Tuning a nanobody against a bacterial FeoA-like protein

The target is a bacterial ferrous iron transporter FeoA-like domain-containing protein.

Target sequence: MSNKVLSSLNVGQLAVISQINASNQKKIKLLGLGINTGASISILRNRSGDMVIAMGNARISLGKTLATLIEVKEL

Starting nanobody, numbered sequentially along its chain: EVQLVESGGGVVQPGGSLRLSCAASGFTFSTAILYWYRQAAGIERELIASITDLGDTGYVDSVKGRFTISRDNSENTMYLQMNSLRAEDTGLYYCTAAEWIRVGGGRWGLEKYWGQGTLVTVSS

Folding the sequences together gives this model.
Amino acid sequence: MSNKVLSSLNVGQLAVISQINASNQKKIKLLGLGINTGASISILRNRSGDMVIAMGNARISLGKTLATLIEVKEL
Amino acid sequence: EVQLVESGGGVVQPGGSLRLSCAASGFTFSTAILYWYRQAAGIERELIASITDLGDTGYVDSVKGRFTISRDNSENTMYLQMNSLRAEDTGLYYCTAAEWIRVGGGRWGLEKYWGQGTLVTVSS
Repeated sequence: MSNKVLSSLNVGQLAVISQINASNQKKIKLLGLGINTGASISILRNRSGDMVIAMGNARISLGKTLATLIEVKEL
Repeated sequence: EVQLVESGGGVVQPGGSLRLSCAASGFTFSTAILYWYRQAAGIERELIASITDLGDTGYVDSVKGRFTISRDNSENTMYLQMNSLRAEDTGLYYCTAAEWIRVGGGRWGLEKYWGQGTLVTVSS
């Protein structure tokens, strides 16, 4: 059971990706960025759903369209 | 050893101001996400402010417009400027940090560090 949509998280929140509700084409794009189920993330910026997240030393920009398709569990 | 040491707490009248400081050591400050939490008597700790290494900030509604979080990476120090203080702001204020660490096998984990807290009392 997933708790929250990624785009709803506030700056500074920590989370784990639980589910990706996207087409196969979009899932492949996200996987190429390192975004998959089980990855830990932190929220560095959220401007109306347009986000920057961190995974370790990686910084990943996600547009609102993709960010709304990702479910997370807050840590 | 990681250390987060808060200071600047004290007794202040409603409407007054205080500036809290958090001196950090033992981890990479410049890339960490930093937070202030507070705890009133009988209540769970609550996150009140955050600041990322990109400089973006977050606040809970009850402090927005009154409190300002900031960081000085050259001094490994975080601050909380608290203005227009109210009785309900009374509590123990904690500095915290979240750091990405390597956990073997090329993986990253998240560690969270806590200070001991500094007491803020707002009373008439």

All structures and binding outcomes here are computed predictions, not measurements.

The first variant, Asp56Glu in the binder's CDR2, is predicted to bind more weakly than the starting design. Asp56 rests against target Val11 and Arg45 and forms a salt bridge with the latter. The longer glutamate also pairs with target Arg47, but it leaves Val11, and binder Trp100 loses its hydrogen bond to target Ser42. The added charge pairing apparently cannot repay these losses.

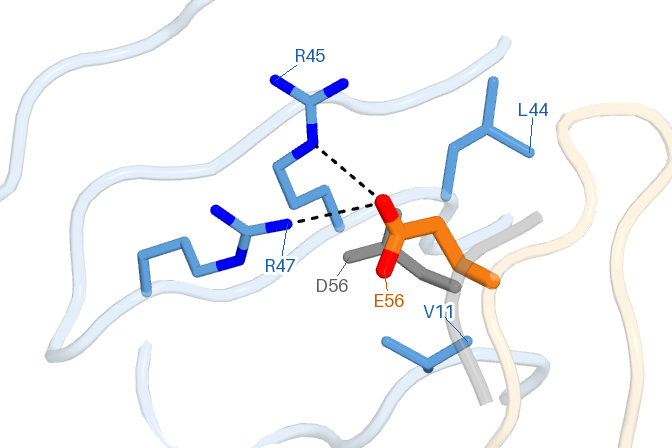
Asp56Glu beside target Val11, Leu44, Arg45 and Arg47, with the old side chain gray, the new one orange and target residues blue. Only one of the repeated predictions is pictured each time, with dashes for its possible hydrogen bonds; the text counts only contacts that most of the models share.

Summary for Ile33Phe with Trp100Gln: a large predicted setback. Binder Ile33 in CDR1 touches target Leu44, while Trp100 in CDR3 covers target Ser40, Ile41, Ala54, Met55 and Gly56. The variant cannot be placed reliably on the target. Losing the broad aromatic ring is a plausible cause, though added bulk at 33 may contribute.

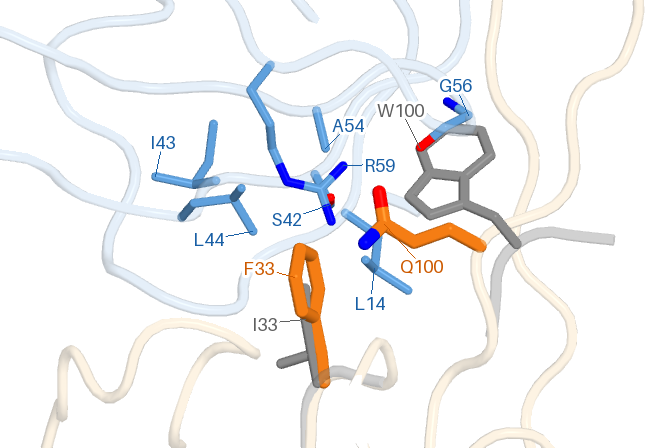
Trp100Gln and Ile33Phe, laid onto the earlier pose, with target Leu14, Ser42, Ile43, Leu44, Ala54, Gly56 and Arg59.

Think of Ser30Asp, Thr52Val and Trp100Gln together as a major downgrade to predicted binding. Binder Ser30 has no lasting contact, but Thr52 sits against target Leu44 and hydrogen-bonds to its backbone, which valine's side chain cannot do. Again no dependable pose emerges, making the shared Trp100Gln a suspect without isolating it.

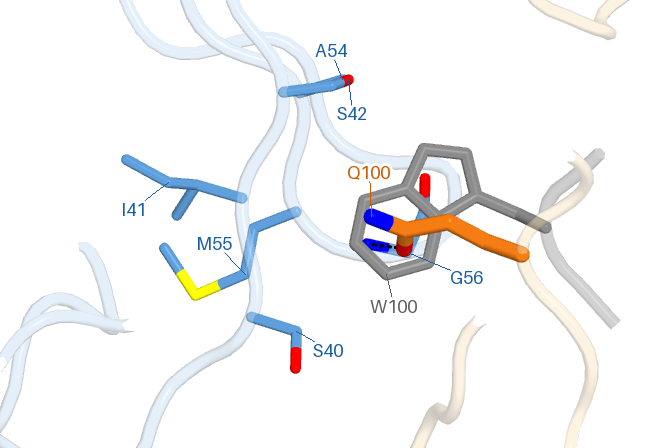
Trp100Gln with target Ser40, Ile41, Ser42, Ala54, Met55 and Gly56.

On this prediction, Glu111Ala in CDR3 would make binding weaker. Neither side chain steadily touches the target, so the effect seems indirect. Binder Lys112 gains contact with target Leu14, while Ile33 and Leu54 lose their packing on target Leu44, and Thr52 its hydrogen bond there.

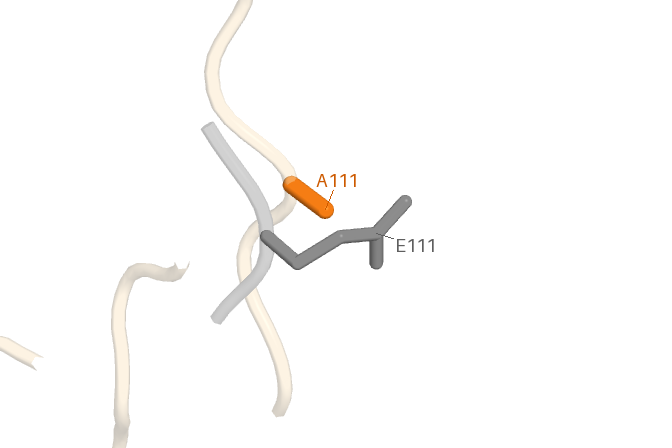
Glu111Ala, with no target residue near enough to draw.

Summary for Leu54Ile: a predicted setback. This CDR2 leucine lies against the hydrophobic target residues Leu44 and Val52, whereas isoleucine only grazes target Arg59. Binder Ile33's packing and Thr52's hydrogen bond at Leu44 also go, as does Asp56's contact with target Val11. Binder Tyr35 and Trp108 pick up target Leu14 and Met55, respectively, suggesting that the nanobody shifts.

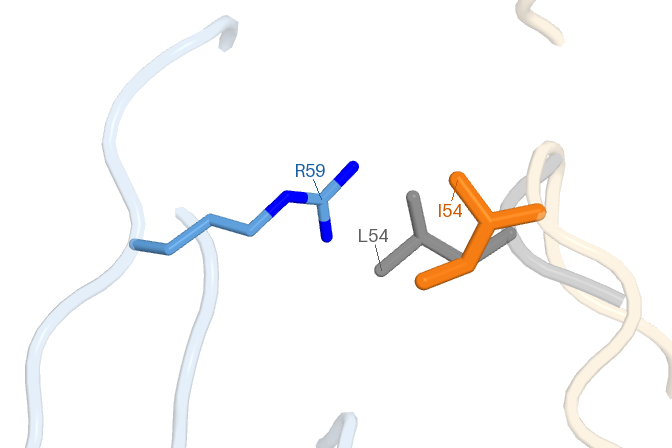
Leu54Ile near target Arg59, with the old binder laid onto the new pose.

Think of Asp53Tyr, Trp100Tyr and Leu110Met as a steep downgrade to modelled binding. They remove the charge that pairs binder Asp53 with target Arg59, change the ring at 100 and replace the leucine touching target Leu14. With no trustworthy pose, the blame cannot be divided.

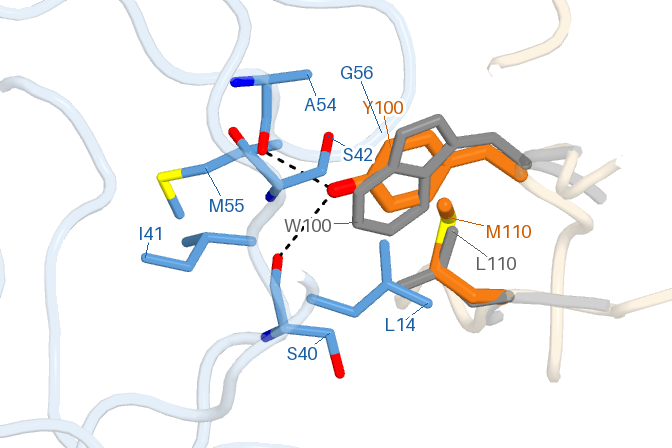
Trp100Tyr and Leu110Met with target Leu14, Ser40, Ile41, Ser42, Ala54, Met55 and Gly56.

On this prediction, Thr31Asp with Thr52Leu would make binding much weaker. Binder Thr31 only brushes target Arg59, whereas Thr52 fits against target Leu44. Leucine is larger and lacks a hydroxyl, so it may suit that spot poorly, but the variant's pose is too uncertain to tell.

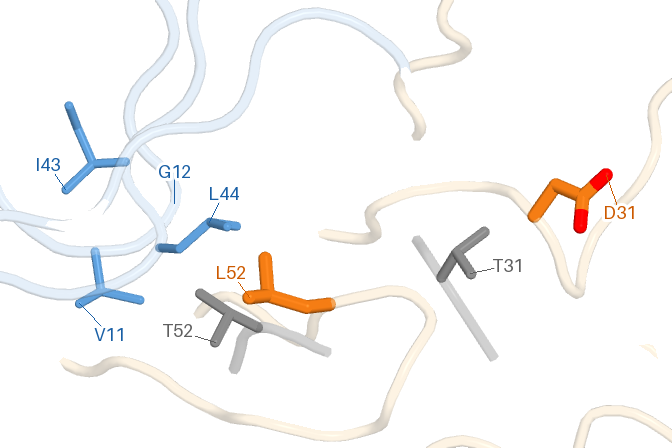
Thr52Leu and Thr31Asp with target Val11, Gly12, Ile43 and Leu44.

Summary for Thr52Gln with Leu54Tyr: a severe predicted setback. Both original binder residues lean on target Leu44, and both replacements are bigger and carry polar tips. Crowding is a reasonable guess, although no reliable pose supports it. The starting design remains the running best.

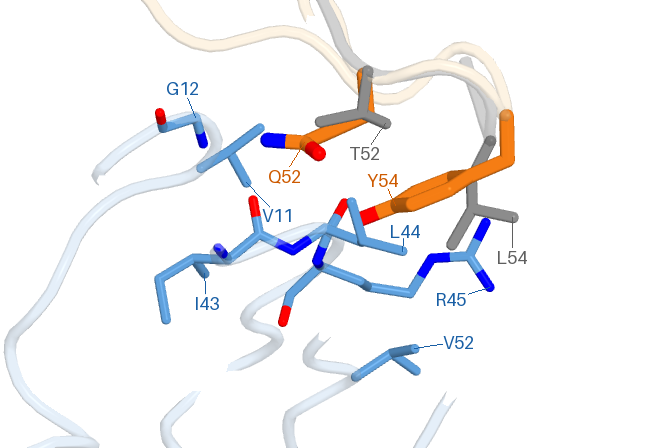
Thr52Gln and Leu54Tyr, laid onto the earlier pose, with target Val11, Gly12, Ile43, Leu44, Arg45 and Val52.

Think of Ser50Thr with Thr57Asn, both in CDR2, as an upgrade to predicted binding. Binder Ser50 hydrogen-bonds to the backbone of target Val11, while threonine, with its extra methyl, packs against that valine instead. Position 57 only skims Val11 before and after. The gain comes despite lost hydrogen bonds from binder Thr52 and Trp100, and both replacements enter the running best.

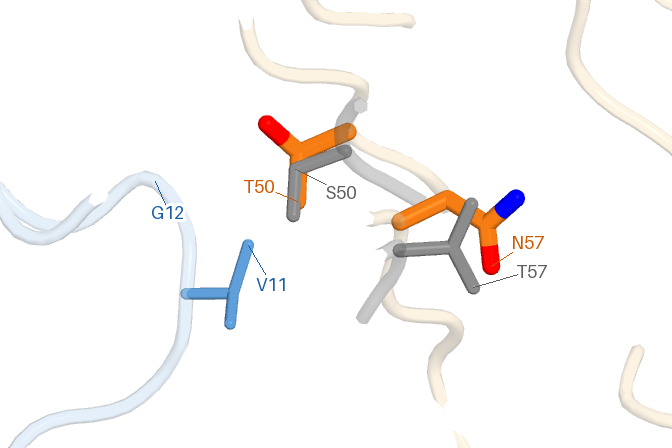
Ser50Thr and Thr57Asn with target Val11 and Gly12.

On this prediction, Leu54Ile, Asn57Thr and Trp108Tyr together would weaken binding. Binder Ile54 keeps target Leu44 and adds Arg45, and position 57 stays marginal. In CDR3, Trp108 spans target Gly56 and Asn57, but the smaller tyrosine reaches only Gly56. That reduced coverage may explain the result, though it is not tested alone.

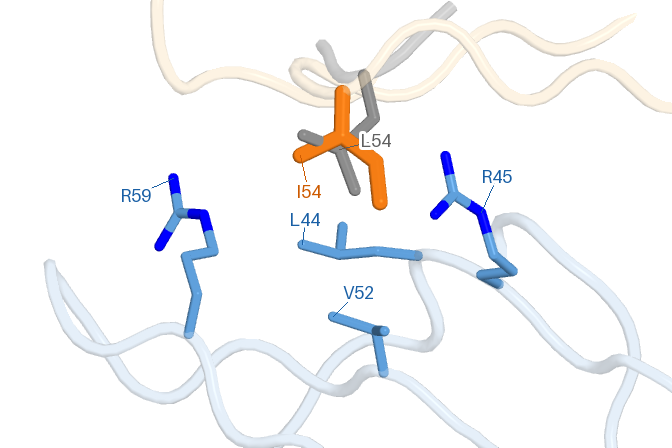
Leu54Ile with target Leu44, Arg45, Val52 and Arg59.

Summary for Trp100Phe: a large predicted improvement. Phenylalanine keeps tryptophan's contacts with target Ser40, Ile41, Ala54, Met55 and Gly56 and also packs against Ser42. Binder Leu54 regains target Val52, and binder Leu110 reaches target Ser40. The compact, nonpolar ring probably fits this patch better and lets the rest of the interface settle closer. Phe100 is carried forward.

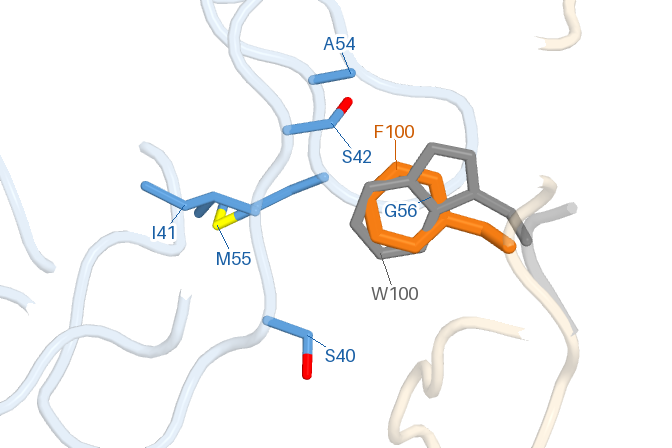
Trp100Phe with target Ser40, Ile41, Ser42, Ala54, Met55 and Gly56.

Think of Thr50Ser as a downgrade to expected binding. Serine recovers the hydrogen bond to target Val11's backbone but gives up packing on that residue. This reversal isolates binder position 50 and suggests that nonpolar contact is worth more here than the hydrogen bond.

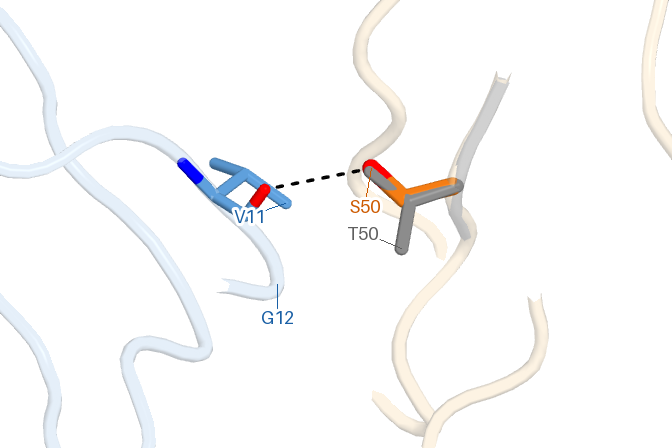
Thr50Ser with target Val11 and Gly12.

On this prediction, Asn57Thr with Phe100Trp would make binding weaker. Binder position 57 hardly touches target Val11 either way. With tryptophan back, the ring's packing on target Ser42 and binder Leu110's on target Ser40 disappear, although binder Leu54 gains a backbone hydrogen bond to target Arg45. This agrees with a preference for phenylalanine.

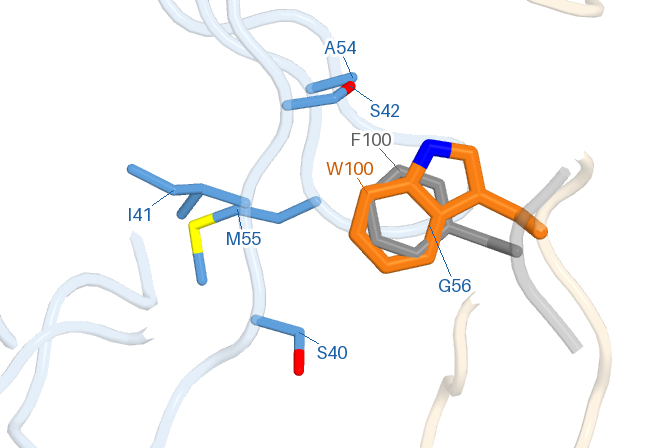
Phe100Trp with target Ser40, Ile41, Ser42, Ala54, Met55 and Gly56.

Summary for Leu54Glu: a major predicted setback. Leucine covers target Leu44 and Val52, and with glutamate the binder has no convincing pose. Pulling a charged group out of water onto a hydrophobic patch is costly, which is the likely reason, even with target arginines nearby.

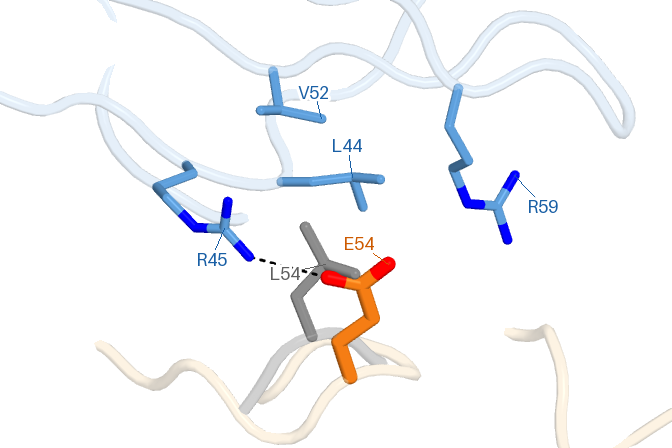
Leu54Glu with target Leu44, Arg45, Val52 and Arg59.

Think of Thr52Leu with Asp56Met as a sharp downgrade to predicted binding. In the running best, Thr52 touches target Leu44 and again hydrogen-bonds to its backbone, while Asp56 pairs with target Arg45. Neither nonpolar replacement can supply those polar interactions. Either loss could matter, and the variant's placement is unresolved.

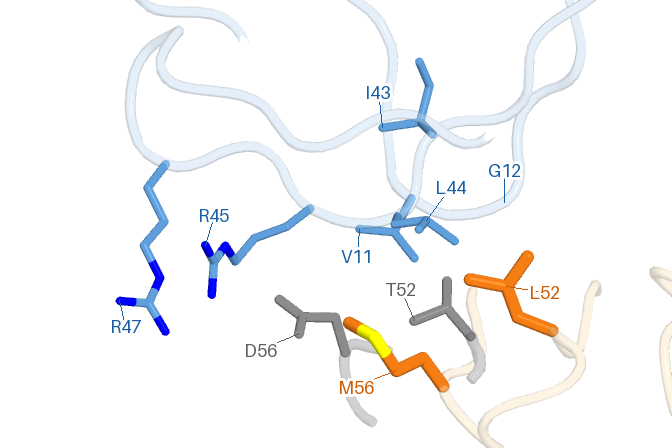
Thr52Leu and Asp56Met with target Val11, Gly12, Ile43, Leu44, Arg45 and Arg47.

On this prediction, Ile33Val with Leu54Ile would leave binding about the same. Binder Ile33 rests on target Gly12 and Leu44, which the shorter valine scarcely reaches. Binder Ile54 keeps target Leu44 and Val52 and adds packing and a backbone hydrogen bond with Arg45. A loss and a gain may cancel, and the running best is unchanged.

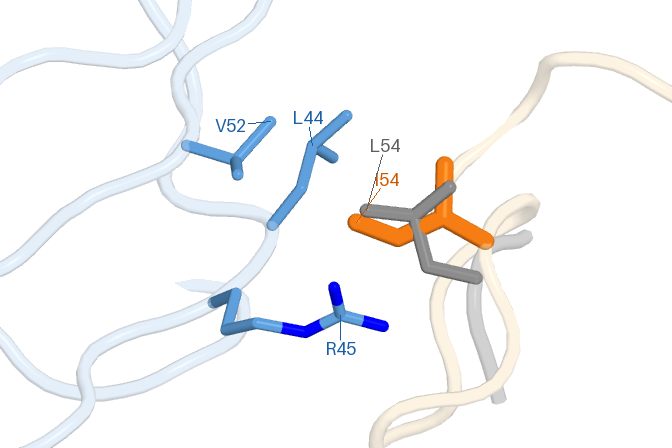
Leu54Ile with target Leu44, Arg45 and Val52.

Summary for Leu54Ile, Asn57Thr and Gly58Tyr: a predicted improvement. Binder Gly58 has no steady contact, but tyrosine extends to target Asn10. Binder Ile54 adds target Arg45 to Leu44 and Val52, while position 57 remains peripheral. The wider CDR2 footprint probably helps, though no single replacement can take the credit. All three are carried forward.

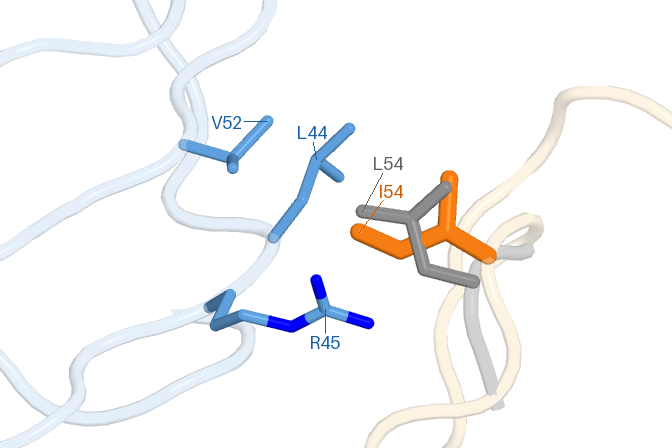
Leu54Ile beside target Leu44, Arg45 and Val52.

Think of Asp53Pro with Ile54Met as a downgrade to modelled binding. Proline forfeits the salt bridge to target Arg59, and the flexible methionine holds target Leu44 but loses Arg45 and Val52. Both changes plausibly loosen CDR2's grip, and neither is kept.

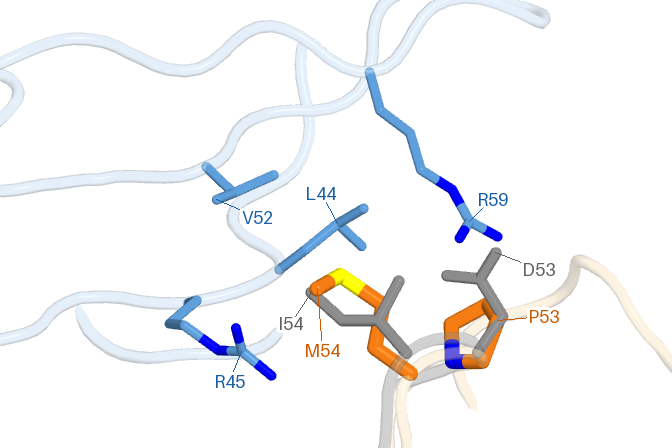
Ile54Met and Asp53Pro with target Leu44, Arg45, Val52 and Arg59.

The overall best design differs from the start by Ser50Thr, Leu54Ile, Gly58Tyr and Trp100Phe, with position 57 back to threonine. It is predicted to bind far better, and its interface is modelled with confidence.

Final sequence: EVQLVESGGGVVQPGGSLRLSCAASGFTFSTAILYWYRQAAGIERELIATITDIGDTYYVDSVKGRFTISRDNSENTMYLQMNSLRAEDTGLYYCTAAEFIRVGGGRWGLEKYWGQGTLVTVSS

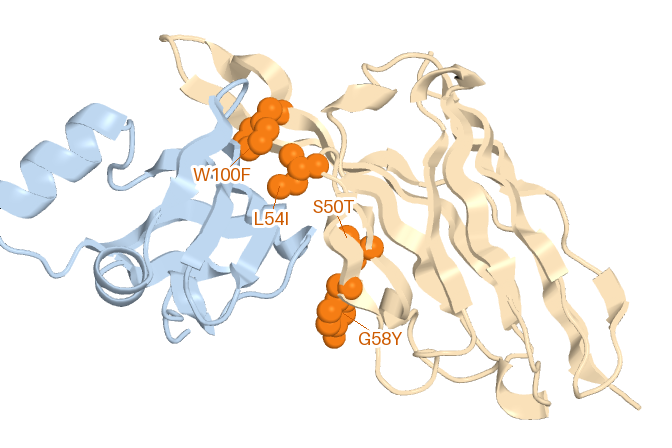
The final complex, with the target pale blue, the binder pale orange and side chains that differ from the start as orange spheres.

For this target, the predictions most clearly favor phenylalanine at binder position 100, lying across target Ser40 to Ser42 and Ala54 to Gly56. Around it, the best design keeps Trp108 against target Gly56 and Asn57, and Ala98 and Leu110 against target Leu14. They also favor covering target Leu44 with binder Ile33, a small Thr52 and a branched hydrophobic residue at 54. Whether isoleucine can replace leucine there seems to depend on context, since it hurts the starting design.

Along the target's Asn10 to Gly12 stretch, threonine is favored over serine at binder position 50, and the best design has tyrosines at 35 and 58. Its Asp53 pairs with target Arg59, and its Asp56 with target Arg45 and Arg47.

The predictions argue against glutamate at binder position 54 or 56 and alanine at 111. Every variant that replaces Thr52, removes Asp53's charge or puts glutamine or tyrosine at 100 also fares worse, but those replacements always come with others, so the case for avoiding each is less certain.